# A nanobody against the loop and strands of a DUF952 protein

A leucine just after a pair of prolines marks this site on a DUF952 domain-containing protein from Glomeraceae. Its loop lies beside strands that offer hydrophobic side chains, an aspartate and open backbone. None of these nanobodies has been made or assayed; structures and outcomes alike are computed.

Target sequence: MYDFKVNFLYKILLTSHELPPLSSLEIPIPLTPLDKKDGFIHLSNSTQVIQTAVRFFGNEDEILVLKISYNQNGIKENVKWEAPPELEERFPHLYGDLLIKHIIDIVQVKRLKKGGDKGFEWPEGWLET

Starting nanobody: QVQLVESGGGLVQPGGSLRLSCAASGFDLGDYAMTWVRQAPGKGPEWIATIFGKNYLYYDDSTKGRFTISRDNAKNTLYLQMTSLKPEDTALYYCAKLRVGGDSDLMARLAYRGPGTQVTVSS

Here is the predicted structure of the unmutated complex.
């Protein structure tokens, strides 16, 4: 129900995050400290990723963003749309590995300097539902 | 409107050097994973190198140490510096934006791929 029109999910990483060789399709992306603690990978839909970047990454000059095809083996069947205890909005939580092969695109996004802490410079048309 | 155009290929003797250039228009190549791929006659495509951001540089082992990927974001241009060239390096060389996964076919993972520039290593 929450995923009716969802085709893509997104993961924000620090630019210092370790990435395996991008040609190594079966190698998992290392977990973030938060994902390790919570026992699942925190993902976002196209709207949520913008808010997450501002809210939790506003002190970063640049971030990495992974674009993931939702409707593929190892992703959709392992995603639960769960709300944090104090919120009603549900977020996609991946209970499984995120492999290089699951990522269809990656981009480095820069924080807007003149826009203050409100956003990042998303490539035109790159974020899709 | 998005375009990549390779240049700098040519005929060179074994042991020689070439620098390939790849001019990008319609997008900022510094924001994406950019790659060089080559294809020799009668062979499948071969990945050479990928550059992404400041911290991510990857090379195929067969050309590591001889080939160097770099870029100039101000000129929106990607480079491949080739040294110690061998006859087996003869191929059509392409630059592209790399789609990381989604398809096992290397050529299907290349976006905005240019027409390529021919490198021929022969005495």
């Amino acid at each position: 129900m929450y995923d009716f029109k969802v085709n893509f999910l997104y993961k924000i990483l620090l630019t210092s995050h370790e990435l395996p060789p991008l040609s190594s399709l079966e190698i998992p992306i290392p977990l973030t400290p938060l994902d390790k603690k919570d026992g699942f990978i925190h993902l976002s839909n196209s709207t949520q990723v913008i808010q997450t970047a501002v809210r939790f990454f506003g002190n970063e000059d640049e971030i990495l963003v992974l674009k993931i095809s939702y409707n593929q083996n190892g992703i959709k069947e392992n995603v639960k749309w769960e709300a944090p205890p104090e919120l009603e909005e549900r977020f996609p939580h991946l209970y499984g590995d995120l492999l290089i092969k699951h990522i269809i695109d990656i981009v480095q996004v820069k924080r807007l300097k003149k826009g203050g802490d409100k956003g990042f410079e998303w490539p035109e048309g790159w974020l899709e539902t | 409107q998005v375009q990549l155009v390779e240049s700098g290929g040519g005929l060179v003797q074994p042991g020689g050097s070439l620098r390939l250039s790849c001019a990008a228009s319609g997008f900022d190549l510094g924001d994406y994973a950019m790659t060089w791929v080559r294809q020799a006659p009668g062979k499948g495509p071969e990945w050479i190198a990928t550059i992404f951001g400041k911290n991510y540089l990857y090379y195929d082992d067969s050309t590591k140490g001889r080939f160097t990927i770099s870029r100039d974001n101000a000129k929106n241009t990607l480079y491949l510096q080739m040294t110690s060239l061998k006859p087996e390096d003869t191929a059509l060389y392409y630059c592209a934006k790399l789609r990381v996964g989604g398809d096992s076919d290397l050529m299907a993972r290349l976006a905005y791929r240019g027409p390529g520039t021919q490198v021929t290593v022969s005495s």

In the starting model, the binder's CDR2 spans the target's T15–L22 loop and the strand residues L64 and I106 to Q108. CDR1 pairs with the backbone of target Q108, while CDR3 runs along the target from K101 to I106. Each candidate carries mutations in the binder and is compared with the template, the best design so far.

## The CDR2 turn and the CDR3 contacts

Consider G53Q, at a CDR2 glycine that only grazes target Q108. Relative to the template, predicted affinity is sharply lowered. The model cannot place the binder reliably, so there are no new contacts to read. The turn may need glycine's small size or backbone freedom.

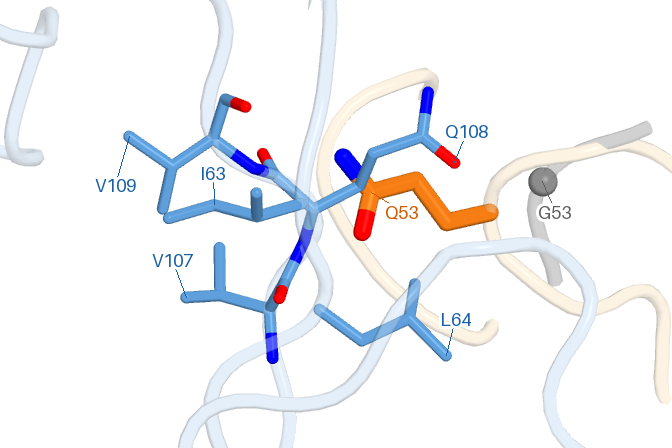
G53Q laid onto the template's pose near target L64, V107 and Q108, with the old side chain gray, the new one orange and target residues blue. Here and below, any dashes link polar atoms that lie close in one sampled model; the description keeps to bonds found in a majority of the models.

G53K+K97F+R109Q changes that glycine along with two CDR3 residues: K97, which forms a salt bridge with target D105, and R109, which brushes target L22 and L25. If these mutations are applied, binding is expected to go down. The pose shifts, F97 finds no stable partner, K53 skims D105 and Q109 rests on L25. Binder W47 and F52 gain contacts, but CDR1 loses its hold on target V107, Q108 and P123. The missing salt bridge is a plausible cost, though it is not isolated here.

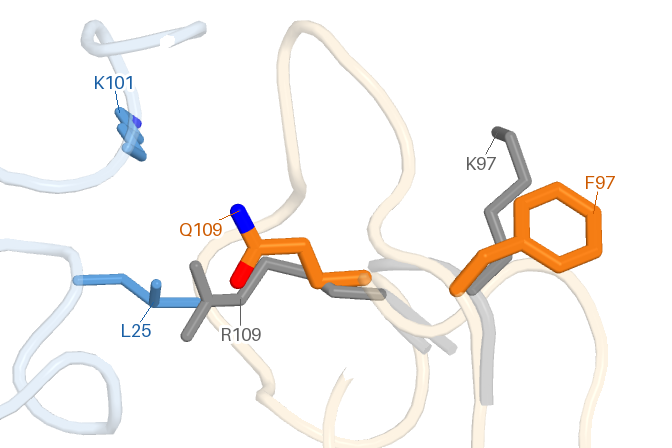
R109Q and K97F near target L25 and K101, with the old binder laid onto the new pose.

G53S+N55W+G102A pairs a smaller substitution at 53 with changes to N55, which hydrogen-bonds to the backbone of target T15, and G102, which pairs with the backbone of target K101. Against the template, the prediction comes out far worse, with no dependable pose. Every candidate that replaces G53 has lost ground, which suggests a constraint there, but either companion mutation could contribute.

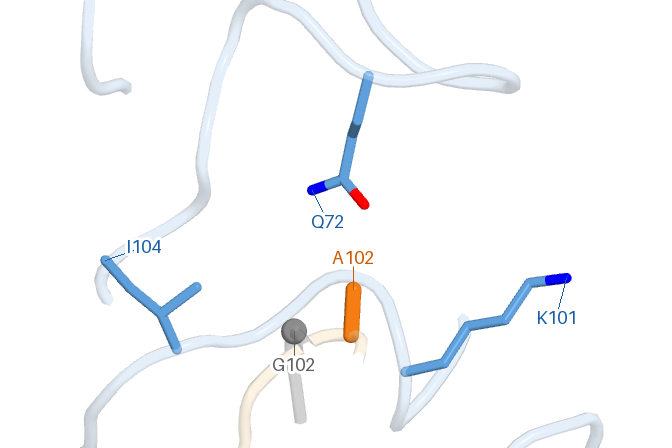
G102A with target Q72, K101 and I104.

## CDR2 along the target loop

Binder Y56 hydrogen-bonds to the backbone of target T15 and H17 and lies against L19 and L64. The model estimates that Y56H diminishes binding. Histidine keeps H17 and L19 but gives up T15 and L64, probably because its shorter ring cannot span the same distance in this setting.

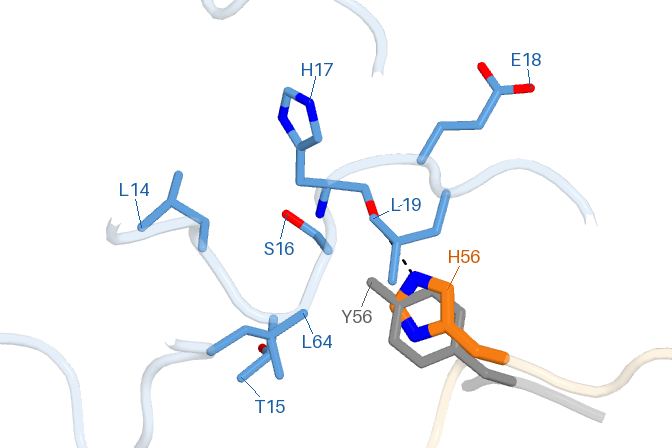
Y56H among target T15, H17, L19 and L64.

N55R replaces the asparagine bonded to the backbone of target T15. Relative to the template, it makes the nanobody a better predicted binder. Arginine lies along target S16 and hydrogen-bonds to its backbone, although binder Y32 leaves target P123. The longer side chain may help by offering packing surface as well as a polar tip. This candidate becomes the template.

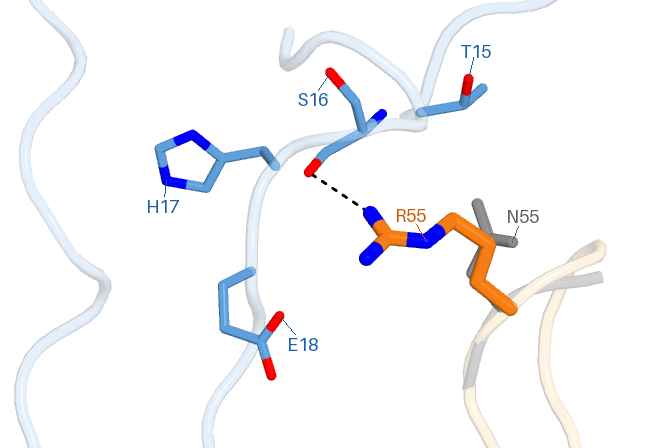
N55R beside target T15, S16, H17 and E18.

R55T exchanges that arginine, with its bond and packing at target S16, for a short polar residue. Applied to the template, it is roughly binding-neutral in the model. Threonine merely grazes target T15, so the contacts do not explain the tie, and the S16 bond is doubtful as the source of the previous gain. R55 stays.

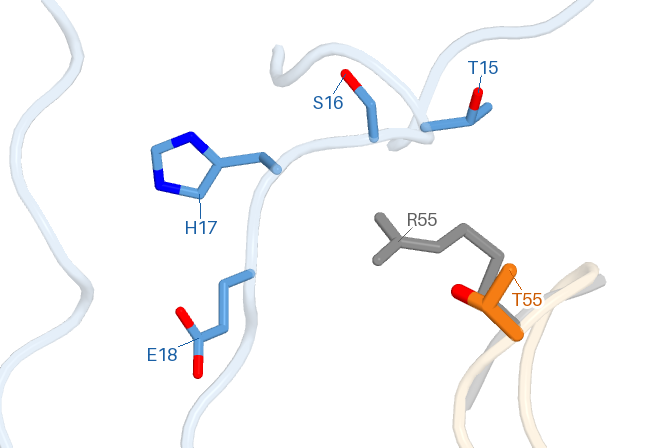
R55T beside target T15, S16, H17 and E18.

Consider Y56H again, now in a template where the tyrosine lies against target L19, P21 and L22 and bonds to the L22 backbone. Computed affinity is greatly lowered. Histidine once more takes H17 and L19, and binder R55 loses its bond to target S16. Binder Y58 and V100 gain loop contacts, but these apparently fail to make up for what the tyrosine provides here.

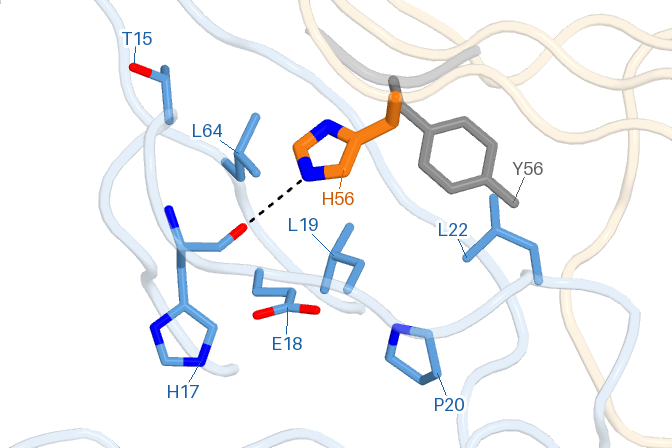
Y56H with target H17, L19, P20 and L22.

## Around target L22, S23 and L25

T50I alters a CDR2 threonine that scarcely reaches target L22. If it is applied, predicted binding goes up substantially. Isoleucine settles against target L22 and S23, binder Y58 also meets S23, and binder R109 bonds to the S23 backbone, while the R55 bond to target S16 is lost. A larger, nonpolar side chain likely fills space beside the leucine and seats the loop for its neighbours. I50 joins R55 in the template.

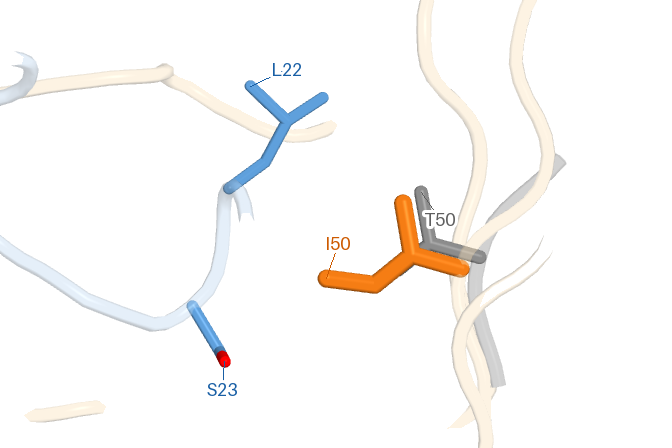
T50I with target L22 and S23.

S104A removes a hydroxyl from a CDR3 serine at the fringe of target L25. Against the template, the computed result is about equivalent. Alanine makes the same glancing contact, suggesting that the hydroxyl contributes little. The template keeps S104.

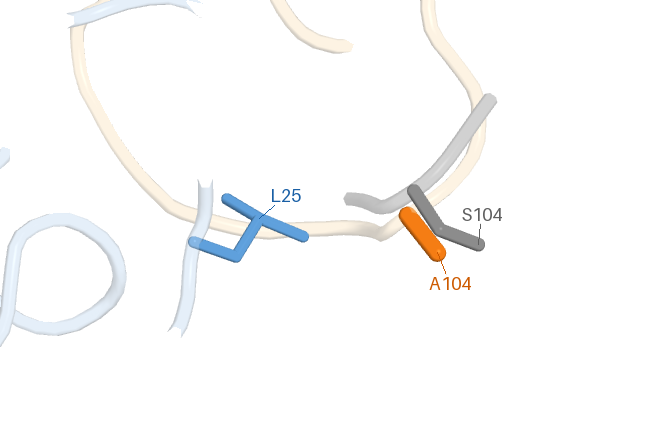
S104A next to target L25.

D31V+A33V+Y56H combines two CDR1 mutations with the histidine. Binder D31 pairs with the backbone of target Q108, A33 brushes L22 and I106, and Y56 holds L19, P21 and L22. The model estimates that binding is essentially unchanged. V31 keeps the backbone pairing and adds packing against V107, V33 meets L22, and H56 takes H17 and L19, while binder L98 leaves target L22. The valines may offset a cost from histidine, though their shares cannot be separated. The template stands.

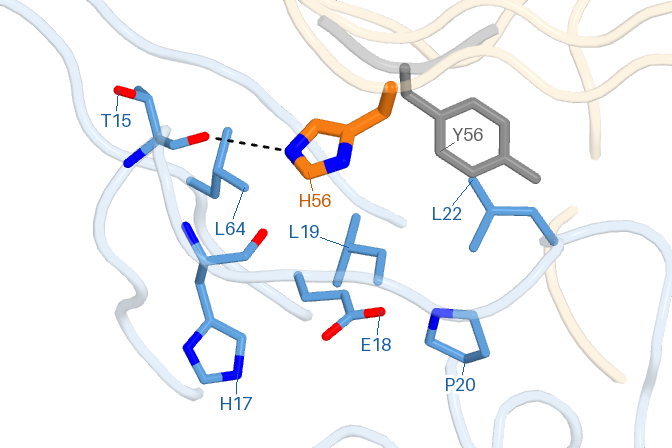
Y56H with target H17, L19, L22 and L64.

I50L moves the branch point of the side chain resting on target L22 and S23. Relative to the template, it makes a much poorer binder in the prediction. Leucine retains L22, but target S23 loses its contacts with binder positions 50, 58 and 109, and binder F52 leaves target Q108. Since leucine is similarly hydrophobic and threonine is also beta-branched, the position seems to want isoleucine's combination of shape and nonpolar bulk.

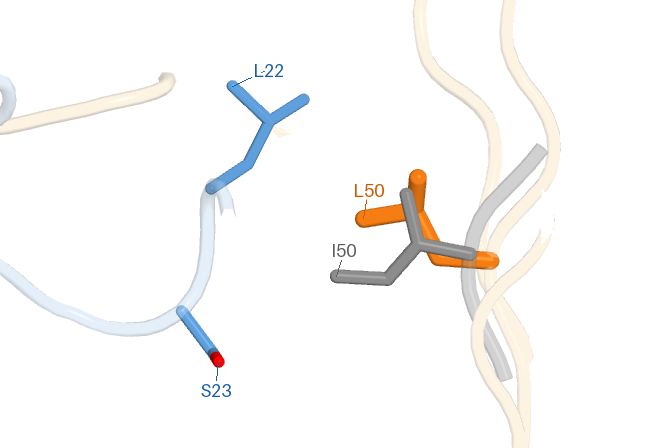
I50L with target L22 and S23.

## The strand surface at target L64 and I106

F52H changes a CDR2 ring that covers target L19, L64, I106, V107 and Q108. Applied to the template, it strongly disfavors modelled binding. Histidine stays against I106 and V107 and bonds to the I106 backbone, but loses the others. A polar ring is probably a poor match for this largely hydrophobic patch, even with a hydrogen bond in return.

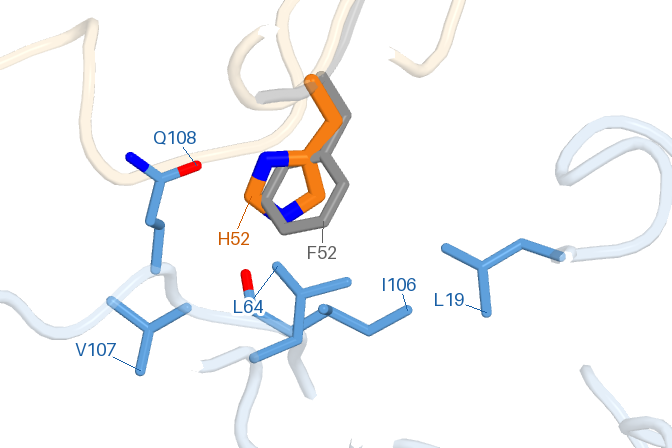
F52H among target L19, L64, I106, V107 and Q108.

Consider D31V+F52L+Y56H, which alters the aspartate paired with target Q108, that same phenylalanine, and the tyrosine on target L19, P21 and L22. Relative to the template, predicted affinity is raised. V31 adds V107 while keeping its backbone bond, L52 sits on L64 and I106, and H56 bonds to the H17 backbone and touches L19. Leucine covers less than phenylalanine but keeps the patch nonpolar, and may suit a neighbouring histidine better. No single mutation can take the credit, and all three enter the template, including one that is unfavorable alone.

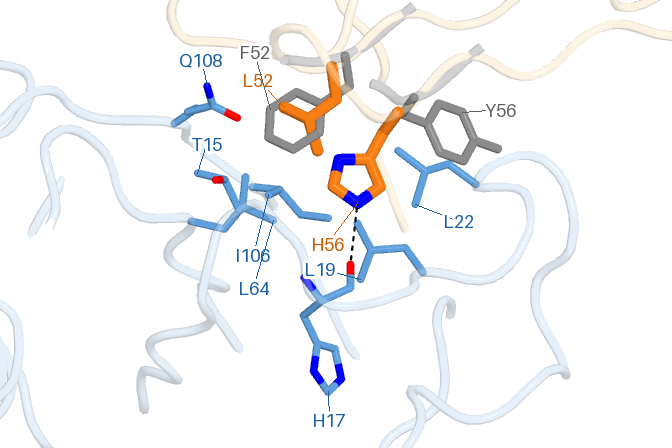
F52L and Y56H with target H17, L19, L64 and I106.

## CDR3 and its CDR2 partners

V100A trims a CDR3 valine nestled against target I103, D105 and I106. If it is applied, binding is expected to fall steeply. Alanine still reaches the isoleucines but loses D105. Binder I50 also leaves target S23, and binder R109 loses its S23 bond and L25 contact. Valine's bulk may therefore help position the binder against the loop as well as the strand.

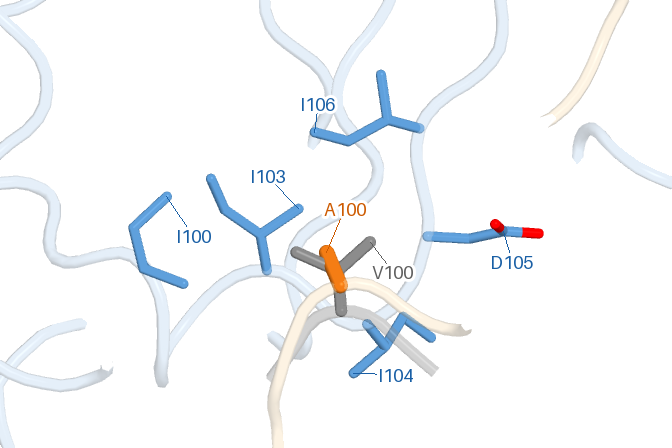
V100A with target I103, D105 and I106.

L52I+K54A+G102V changes the leucine on target L64 and I106, a lysine just within reach of Q108, and the glycine paired with K101. Against the template, the prediction is far worse. I52 trades L64 for L22, A54 remains marginal, and V102 has no lasting contact. Binder V100 shifts from target D105 toward L22, and binder W47 and I50 leave target S23. Beta-branching at 52 or 102 could be responsible, but the effects are entangled.

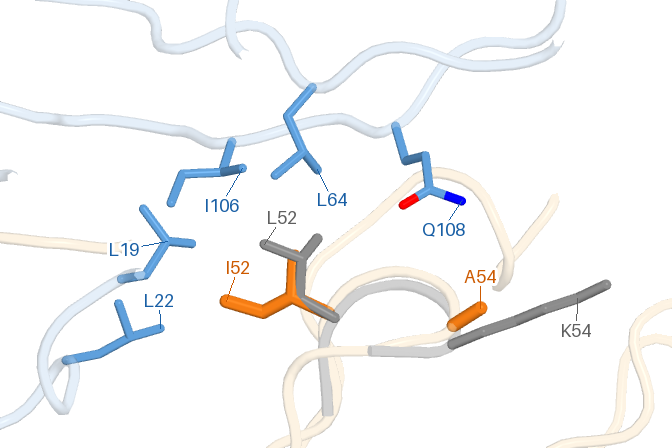
L52I and K54A with target L22, L64, I106 and Q108.

In this template, binder R109 hydrogen-bonds to the backbone of target L22 and S23 and leans on L25. The model estimates that R109N greatly diminishes binding. Asparagine makes no persistent contact, binder I50 loses target S23, and binder V100 loses target D105. The short amide presumably cannot reach the carbonyls available to arginine's long side chain.

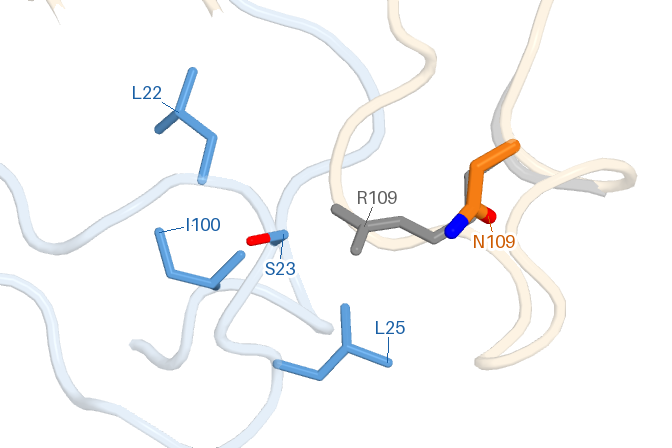
R109N with target L22, S23, L25 and I100.

R55F+G101K+G102A replaces the arginine resting on target S16 and the glycines paired with the backbone of target I103 and K101. Relative to the template, it makes a far poorer predicted binder. F55 lies against T15 and S16, binder H56 gains contacts with T15 and E18, and the new lysine preserves the I103 pairing. However, A102 disengages and binder R109 leaves target L25. Every candidate replacing G102 fares badly, suggesting that the turn needs glycine, although that mutation never comes alone.

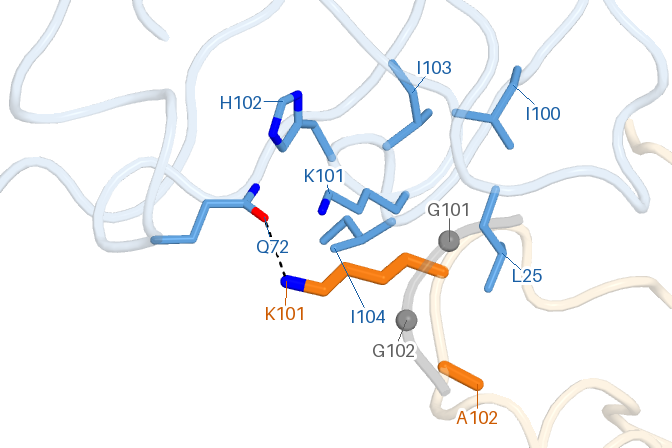
G101K and G102A with target L25, K101 and I103.

## The whole interface

The best design is D31V+T50I+F52L+N55R+Y56H. It is predicted to bind far better than the starting nanobody, and its interface is modelled with confidence.

Final nanobody: QVQLVESGGGLVQPGGSLRLSCAASGFDLGVYAMTWVRQAPGKGPEWIAIILGKRHLYYDDSTKGRFTISRDNAKNTLYLQMTSLKPEDTALYYCAKLRVGGDSDLMARLAYRGPGTQVTVSS

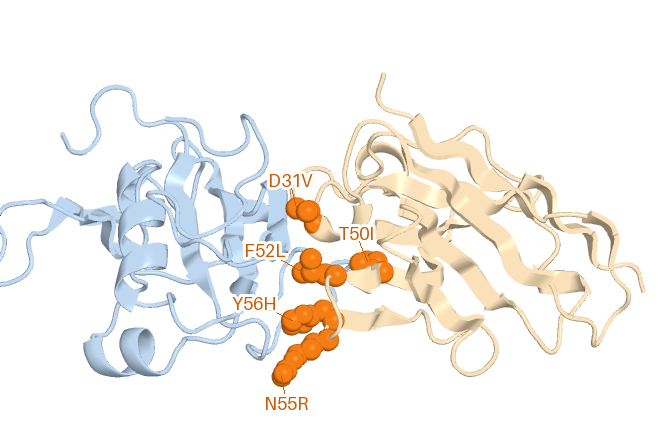
The final complex, with the target pale blue, the binder pale orange and the side chains that differ from the start as orange spheres.

The predictions favor a binder that holds the target loop and the adjoining strands together. On the loop, they want isoleucine at binder position 50 against target L22 and S23, with the long arginine at 109 reaching the backbone of those residues. Binder W47, Y58 and L98 surround this region, though none is varied. Position 55 accepts arginine or threonine. At 56, tyrosine beats histidine as a single change, and histidine appears in an improved design only alongside V31 and L52.

On the strands, the predictions favor nonpolar side chains: phenylalanine or leucine at binder 52 over target L64 and I106, valine at 100 against D105 and I106, and, in combination, valine at 31 on V107. Binder K97 supplies the salt bridge to target D105, while binder positions 31, 101 and 102 pair with the target backbone.

They disfavor a polar ring at binder 52, leucine at 50, and shorter side chains at 100 or 109. Binder G53 is best left alone, as are K97 and G102, although the evidence for those two comes only from combined mutations.